Student: How can a nanobody grip a surface where nonpolar side chains lie among charged and polar ones? Burying the first kind helps, but burying the others without partners is costly.

Tutor: That is the problem on this peroxiredoxin from Saccharibacter. The structures and every shift in binding we discuss come from computation, not measurement.

Student: The target sequence is: MSVLMYDVGITLSDCSWERHHHAFTLACSFLALNRSVLIFAGGRSVLTLSEKMEGLDGALSDDLLKARQIPSLRELRDAIISLGGAFMACETGMKMAGLSSDDLMAGIRVRGMVSFLTEVGSHPIMTL

The starting nanobody, numbered sequentially along its chain, is: EVQLVESGGGLVQAGGSLRLSCVASGIISSFFFHAWYRQPPGNERDWVATIFLGASKFADSVKGRFTVSRDNAKNTLYLQMNSLEPEDTATYYCWDFSNQIWGQGTLVTVSS

Predicted structure:
Amino acid sequence: MSVLMYDVGITLSDCSWERHHHAFTLACSFLALNRSVLIFAGGRSVLTLSEKMEGLDGALSDDLLKARQIPSLRELRDAIISLGGAFMACETGMKMAGLSSDDLMAGIRVRGMVSFLTEVGSHPIMTL
Amino acid sequence: EVQLVESGGGLVQAGGSLRLSCVASGIISSFFFHAWYRQPPGNERDWVATIFLGASKFADSVKGRFTVSRDNAKNTLYLQMNSLEPEDTATYYCWDFSNQIWGQGTLVTVSS
Repeated sequence: MSVLMYDVGITLSDCSWERHHHAFTLACSFLALNRSVLIFAGGRSVLTLSEKMEGLDGALSDDLLKARQIPSLRELRDAIISLGGAFMACETGMKMAGLSSDDLMAGIRVRGMVSFLTEVGSHPIMTL
Repeated sequence: EVQLVESGGGLVQAGGSLRLSCVASGIISSFFFHAWYRQPPGNERDWVATIFLGASKFADSVKGRFTVSRDNAKNTLYLQMNSLEPEDTATYYCWDFSNQIWGQGTLVTVSS
């Protein structure tokens, strides 16, 4: 059995829009440098992995982001996936946020922290 | 209003090469978030490649044969297709993630 190993792990545990915007930008930048990234959405961070992507604190409007040529959080999330990055939704975080698997975008695995640590191995992990 | 126009499609023999262009009119974000998709005759639209901030990723079926590049001054995205196979026959579409728009497509036919 091959073991997937990501070059860097990123964990998040809140529903701050701005923190996620920064973290997802960081993930895209790793991918631009050909470094694989796995993001573990803990706590209410799982809201960023839902289809609706609602309930985030301090979100800037899509109109403002477009006017200022800033990528939306959804664009950053989509770019991470399209460029080969990955997300895990924390099982406990799903319960905290009141989400079911049906609320998540397609293909998101619901796992615990041990799964995340296993897939990053000995590579760096950043908590934002 | 932003519009995408693909061009460069045509008939090519297997083993040949073709370069597709996607020209954007209107304001395009500086991070240039785009993808190429293709729709083979009678089939669903399949992902081919994504470009964001200088990073790119390709579908397994085209890895090593297709490359992407861009010319920011011309607001143009390129798809270079080498070693073409009949299975590459499709209408190729450019997708802009920022504005969530498709181009009208350009037909590529690869004959044996």

What does the first round, F31N/T50S, do?

Tutor: Predicted binding is essentially unchanged, so the start remains the working design. It has no reliable pose to compare with, and neither the binder's new Asn31 in CDR1 nor its Ser50 in CDR2 holds a lasting contact.

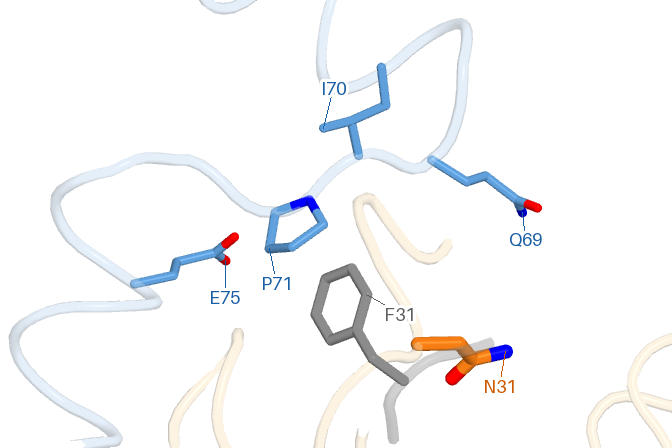
F31N near target Gln69, Ile70, Pro71 and Glu75, with the old side chain gray, the new one orange and target residues blue. These views use one predicted model apiece and draw its polar contacts as dashes; some don't hold up in repeat predictions, and the text doesn't count them.

Student: What about F33H/S98D, in CDR1 and CDR3?

Tutor: The predicted effect is negative. One ring becomes more polar and a hydroxyl gives way to an acid, but with no dependable pose, contacts cannot tell us why that hurts.

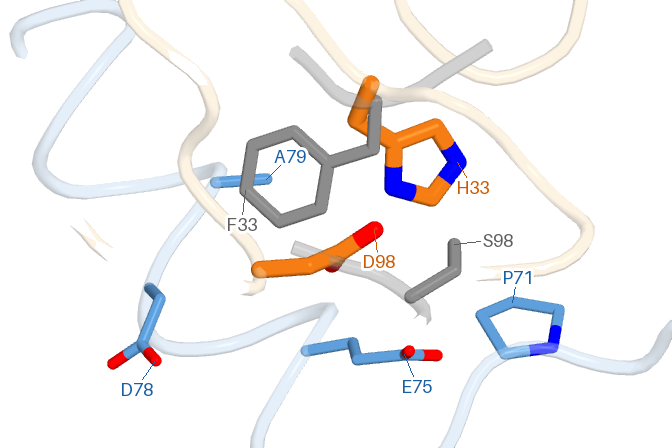
F33H/S98D with target Pro71, Glu75, Asp78 and Ala79.

Student: And F31V/L53I/K57D?

Tutor: Predicted affinity falls. Two swaps stay hydrophobic, while the third reverses a charge in CDR2. The placement is still uncertain, and no single mutation can be blamed.

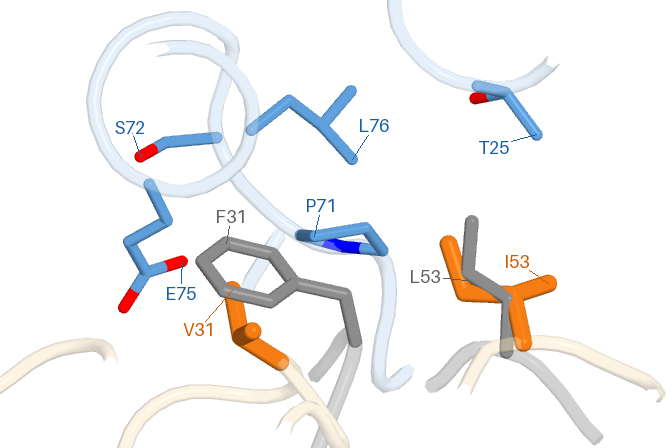
F31V and L53I near target Pro71, Glu75 and Leu76, with the old binder overlaid on the new pose.

Student: Suppose the ring stays, with F31Y alone?

Tutor: That is a poorer predicted binder. The added hydroxyl is the only difference, so it carries the cost, though no trustworthy structure shows how.

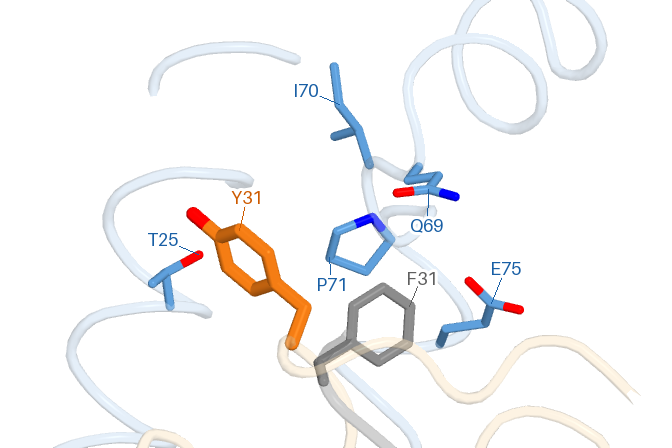
F31Y beside target Gln69, Ile70, Pro71 and Glu75.

Student: How does A55K/S98H fare?

Tutor: The modelled interaction gets weaker. Small side chains in CDR2 and CDR3 become bulkier polar ones, and the nanobody remains unsettled on the target.

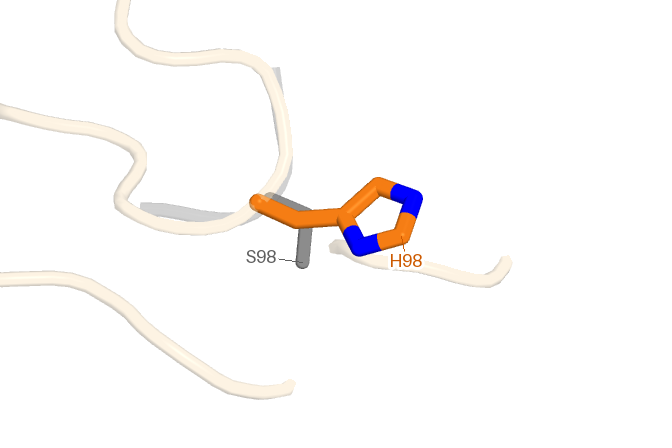
S98H with the old binder overlaid on the new pose and no target residue near enough to draw.

Student: What happens with F31D/F52N/L53D?

Tutor: It is predicted to impair binding. Three hydrophobic side chains in CDR1 and CDR2 turn polar or acidic. There may be less to bury, but that is an inference without a credible pose.

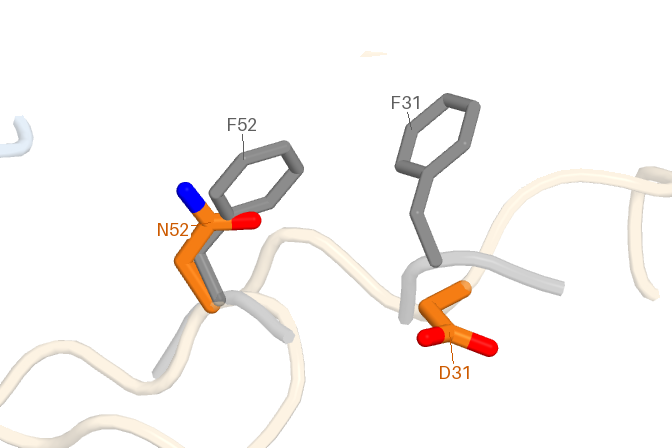
F52N and F31D with the old binder overlaid on the new pose and no target residue within drawing range.

Student: And F33R by itself?

Tutor: Predicted affinity drops. Position 33 seems to prefer phenylalanine's nonpolar ring to a flexible cation, although neither version docks convincingly.

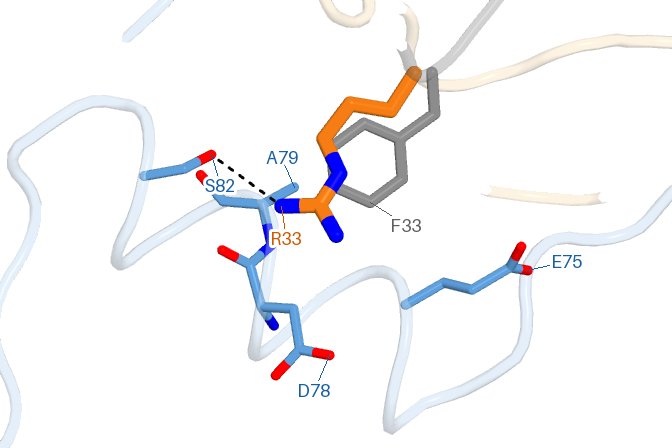
F33R with target Glu75, Asp78, Ala79 and Ser82.

Student: What of F31E/F52I/A55L?

Tutor: The predicted effect is negative here too. Two aromatic rings go and position 55 grows, with no clear binding mode to separate their effects.

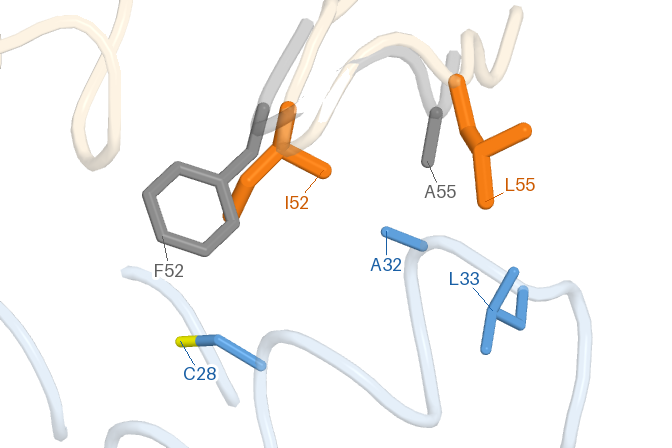
F52I and A55L near target Cys28, Ala32 and Leu33, with the old binder overlaid on the new pose.

Student: How about F52R/S56E/K57E?

Tutor: This makes a poorer predicted binder. CDR2 trades a ring for a cation and gains two acids, and the pose stays unresolved. The working design is still the start.

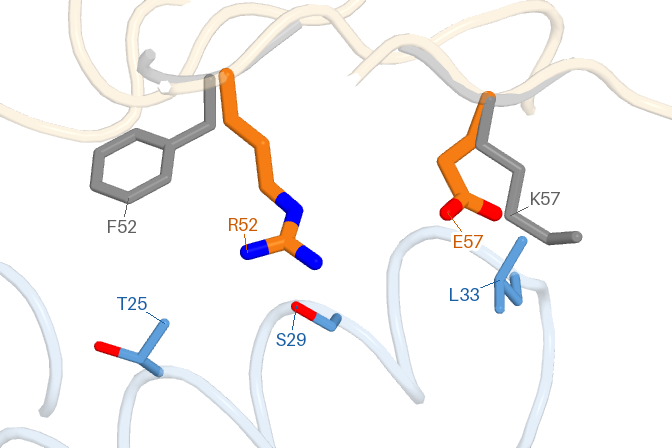
F52R and K57E near target Thr25, Ser29 and Leu33, with the old binder overlaid on the new pose.

Student: And I28R/S98L?

Tutor: The modelled interaction weakens. CDR1 gains a charge and CDR3 loses a hydroxyl, but there are no reliable contacts to explain the result.

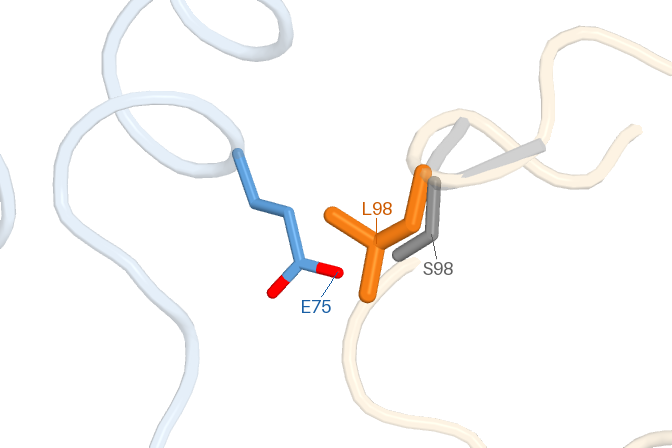
S98L near target Glu75, with the old binder overlaid on the new pose.

Student: What does K57R do?

Tutor: It is predicted to improve binding, and it becomes the working design. A well-defined pose now appears. Arg57 in CDR2 hydrogen-bonds to the backbone of target Ser82 and lies against Leu83 and Gly84, where a helix gives way to a loop.

Both side chains are positive, so charge alone cannot explain this. Arginine's longer reach and flat guanidinium, with several hydrogen-bond donors, probably suit the backbone carbonyls exposed at a helix end.

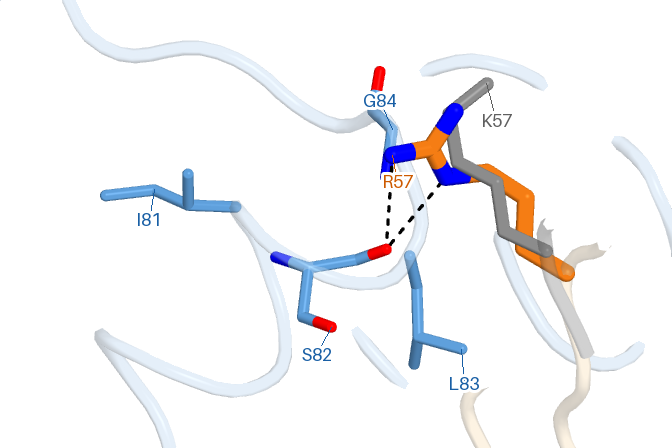
K57R with target Ile81, Ser82, Leu83 and Gly84.

Student: Building on that, what about G54V/F97A?

Tutor: Predicted affinity rises, and both mutations join the working design. The contacts do little to explain it. Val54 in CDR2 only grazes target Ala32, as the glycine did, and Ala97 in CDR3 gives up the phenylalanine's faint touch on target Ser82. Either mutation could be responsible.

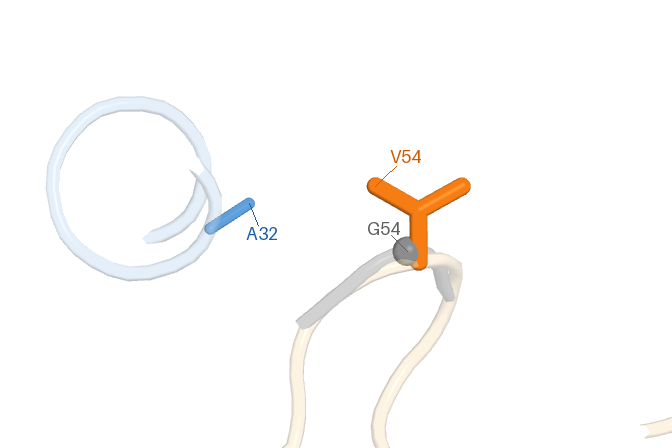
G54V beside target Ala32.

Student: Then F32W/V54D?

Tutor: The modelled interaction gets much weaker. The binder's Phe32 in CDR1 rests on the target loop of Gln69, Ile70 and Pro71, and Val54 brushes target Ala32, but the variant has no dependable pose. An acid beside that nonpolar alanine might be costly, though this pair cannot separate it from the larger ring.

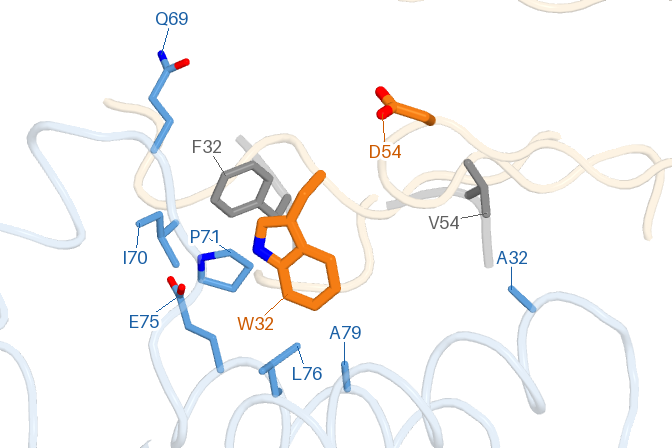
F32W/V54D with target Ala32, Gln69, Ile70, Pro71 and Glu75.

Student: What about F52H alone?

Tutor: Predicted affinity falls sharply. Phe52 in CDR2 nestles among target Cys28, Pro71, Leu76 and Ala79, and with histidine the pose is no longer reliable. That patch is largely nonpolar, so a smaller ring whose nitrogens need hydrogen-bond partners is probably a poor fit.

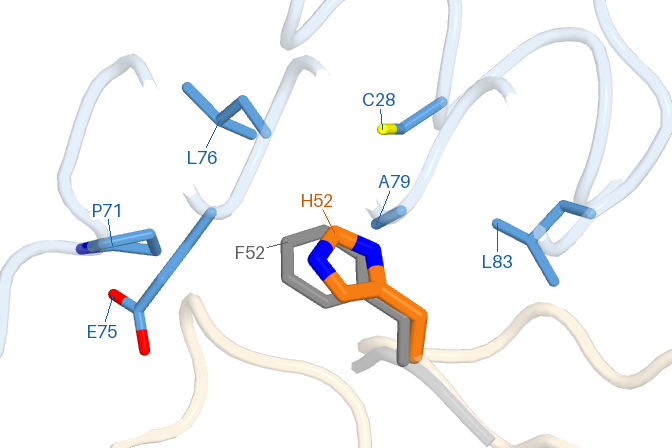
F52H overlaid on the earlier design's pose, among target Cys28, Pro71, Leu76 and Ala79.

Student: And I28T/F32W/R57K?

Tutor: The predicted effect is negative, so the working design stays. Binder position 28 makes no lasting contact before or after. Trp32 keeps the loop contacts and adds packing and a hydrogen bond with target Glu75, which the binder's Phe33 now also touches.

Lys57 still lies against target Leu83 and Gly84 but lacks the bond to the Ser82 backbone. That loss plausibly outweighs the gains, since arginine already beat lysine when changed alone.

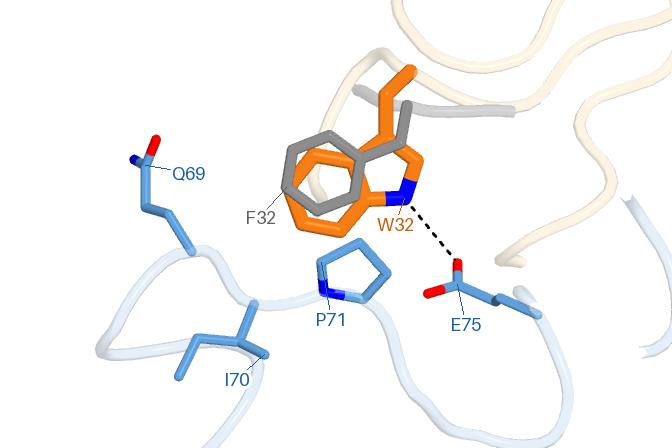
F32W with target Gln69, Ile70, Pro71 and Glu75.

Student: What comes of F32W/L53R/Q100K?

Tutor: The modelled interaction gets stronger, and all three are kept. Trp32 covers the same loop as phenylalanine and hydrogen-bonds to target Glu75, presumably through its indole NH. Arg53 in CDR2 leans on target Pro71, whereas the leucine had no stable contact. Lys100 in CDR3, replacing a glutamine that had none either, just reaches target Asp78.

Added positive charge may suit this acidic stretch, but no mutation earns the credit alone. Trp32 also appears in two poorer predicted binders, so its companions matter.

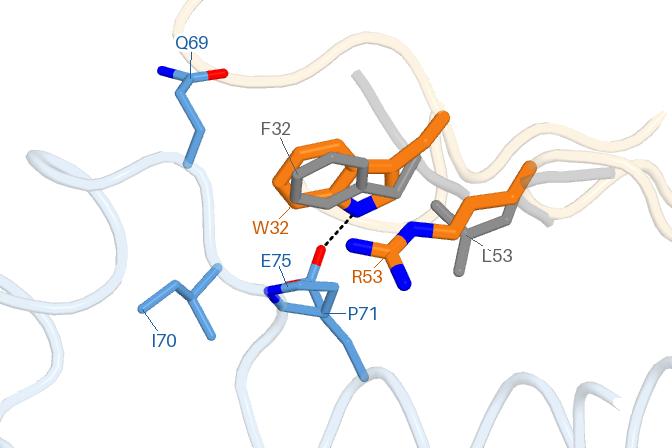
F32W/L53R with target Gln69, Ile70, Pro71 and Glu75.

Student: Where does that leave the nanobody?

Tutor: This design is the best overall, a far better predicted binder than the start, with a confidently modelled interface. It carries F32W, L53R, G54V, K57R, F97A and Q100K.

Its sequence is: EVQLVESGGGLVQAGGSLRLSCVASGIISSFWFHAWYRQPPGNERDWVATIFRVASRFADSVKGRFTVSRDNAKNTLYLQMNSLEPEDTATYYCWDASNKIWGQGTLVTVSS

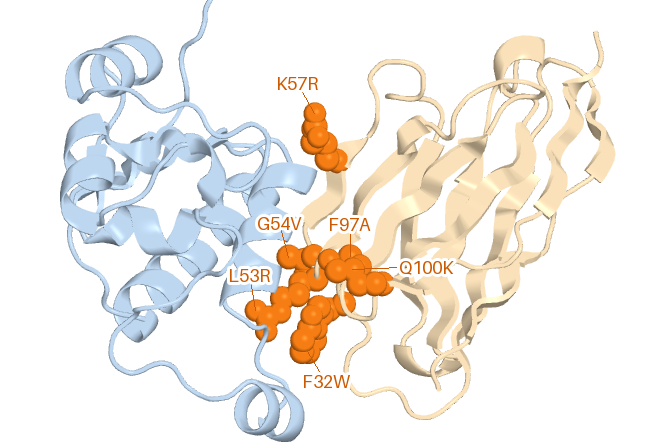
The whole final complex, with the target pale blue, the binder pale orange and side chains that differ from the start as orange spheres.

Student: So what does this target want from a binder?

Tutor: The predictions favor a hydrophobic centre with hydrogen bonds around it. The clearest preferences are phenylalanine at binder position 52, against target Cys28, Pro71, Leu76 and Ala79, and arginine at 57, bonding to the target's Ser82 backbone.

Aromatic rings suit binder positions 32 and 33. Trp32 covers the target's Gln69 to Pro71 loop and bonds to Glu75, while Phe33 lies across target Asp78, Ala79 and Ser82. The binder's Arg53 adds packing on target Pro71, and its small Ala55 fits against target Ala32 and Leu83.

Small polar residues complete the rim, though none is tested alone. The binder's Thr50 bonds to target Ser82, its Ser98 to Glu75, and its Ser29 backbone to Gln69.

The predictions argue against histidine at binder position 52, arginine at 33, tyrosine at 31 and lysine in place of Arg57. They also disfavor acids in CDR2, with less certainty, because those always arrive alongside other mutations.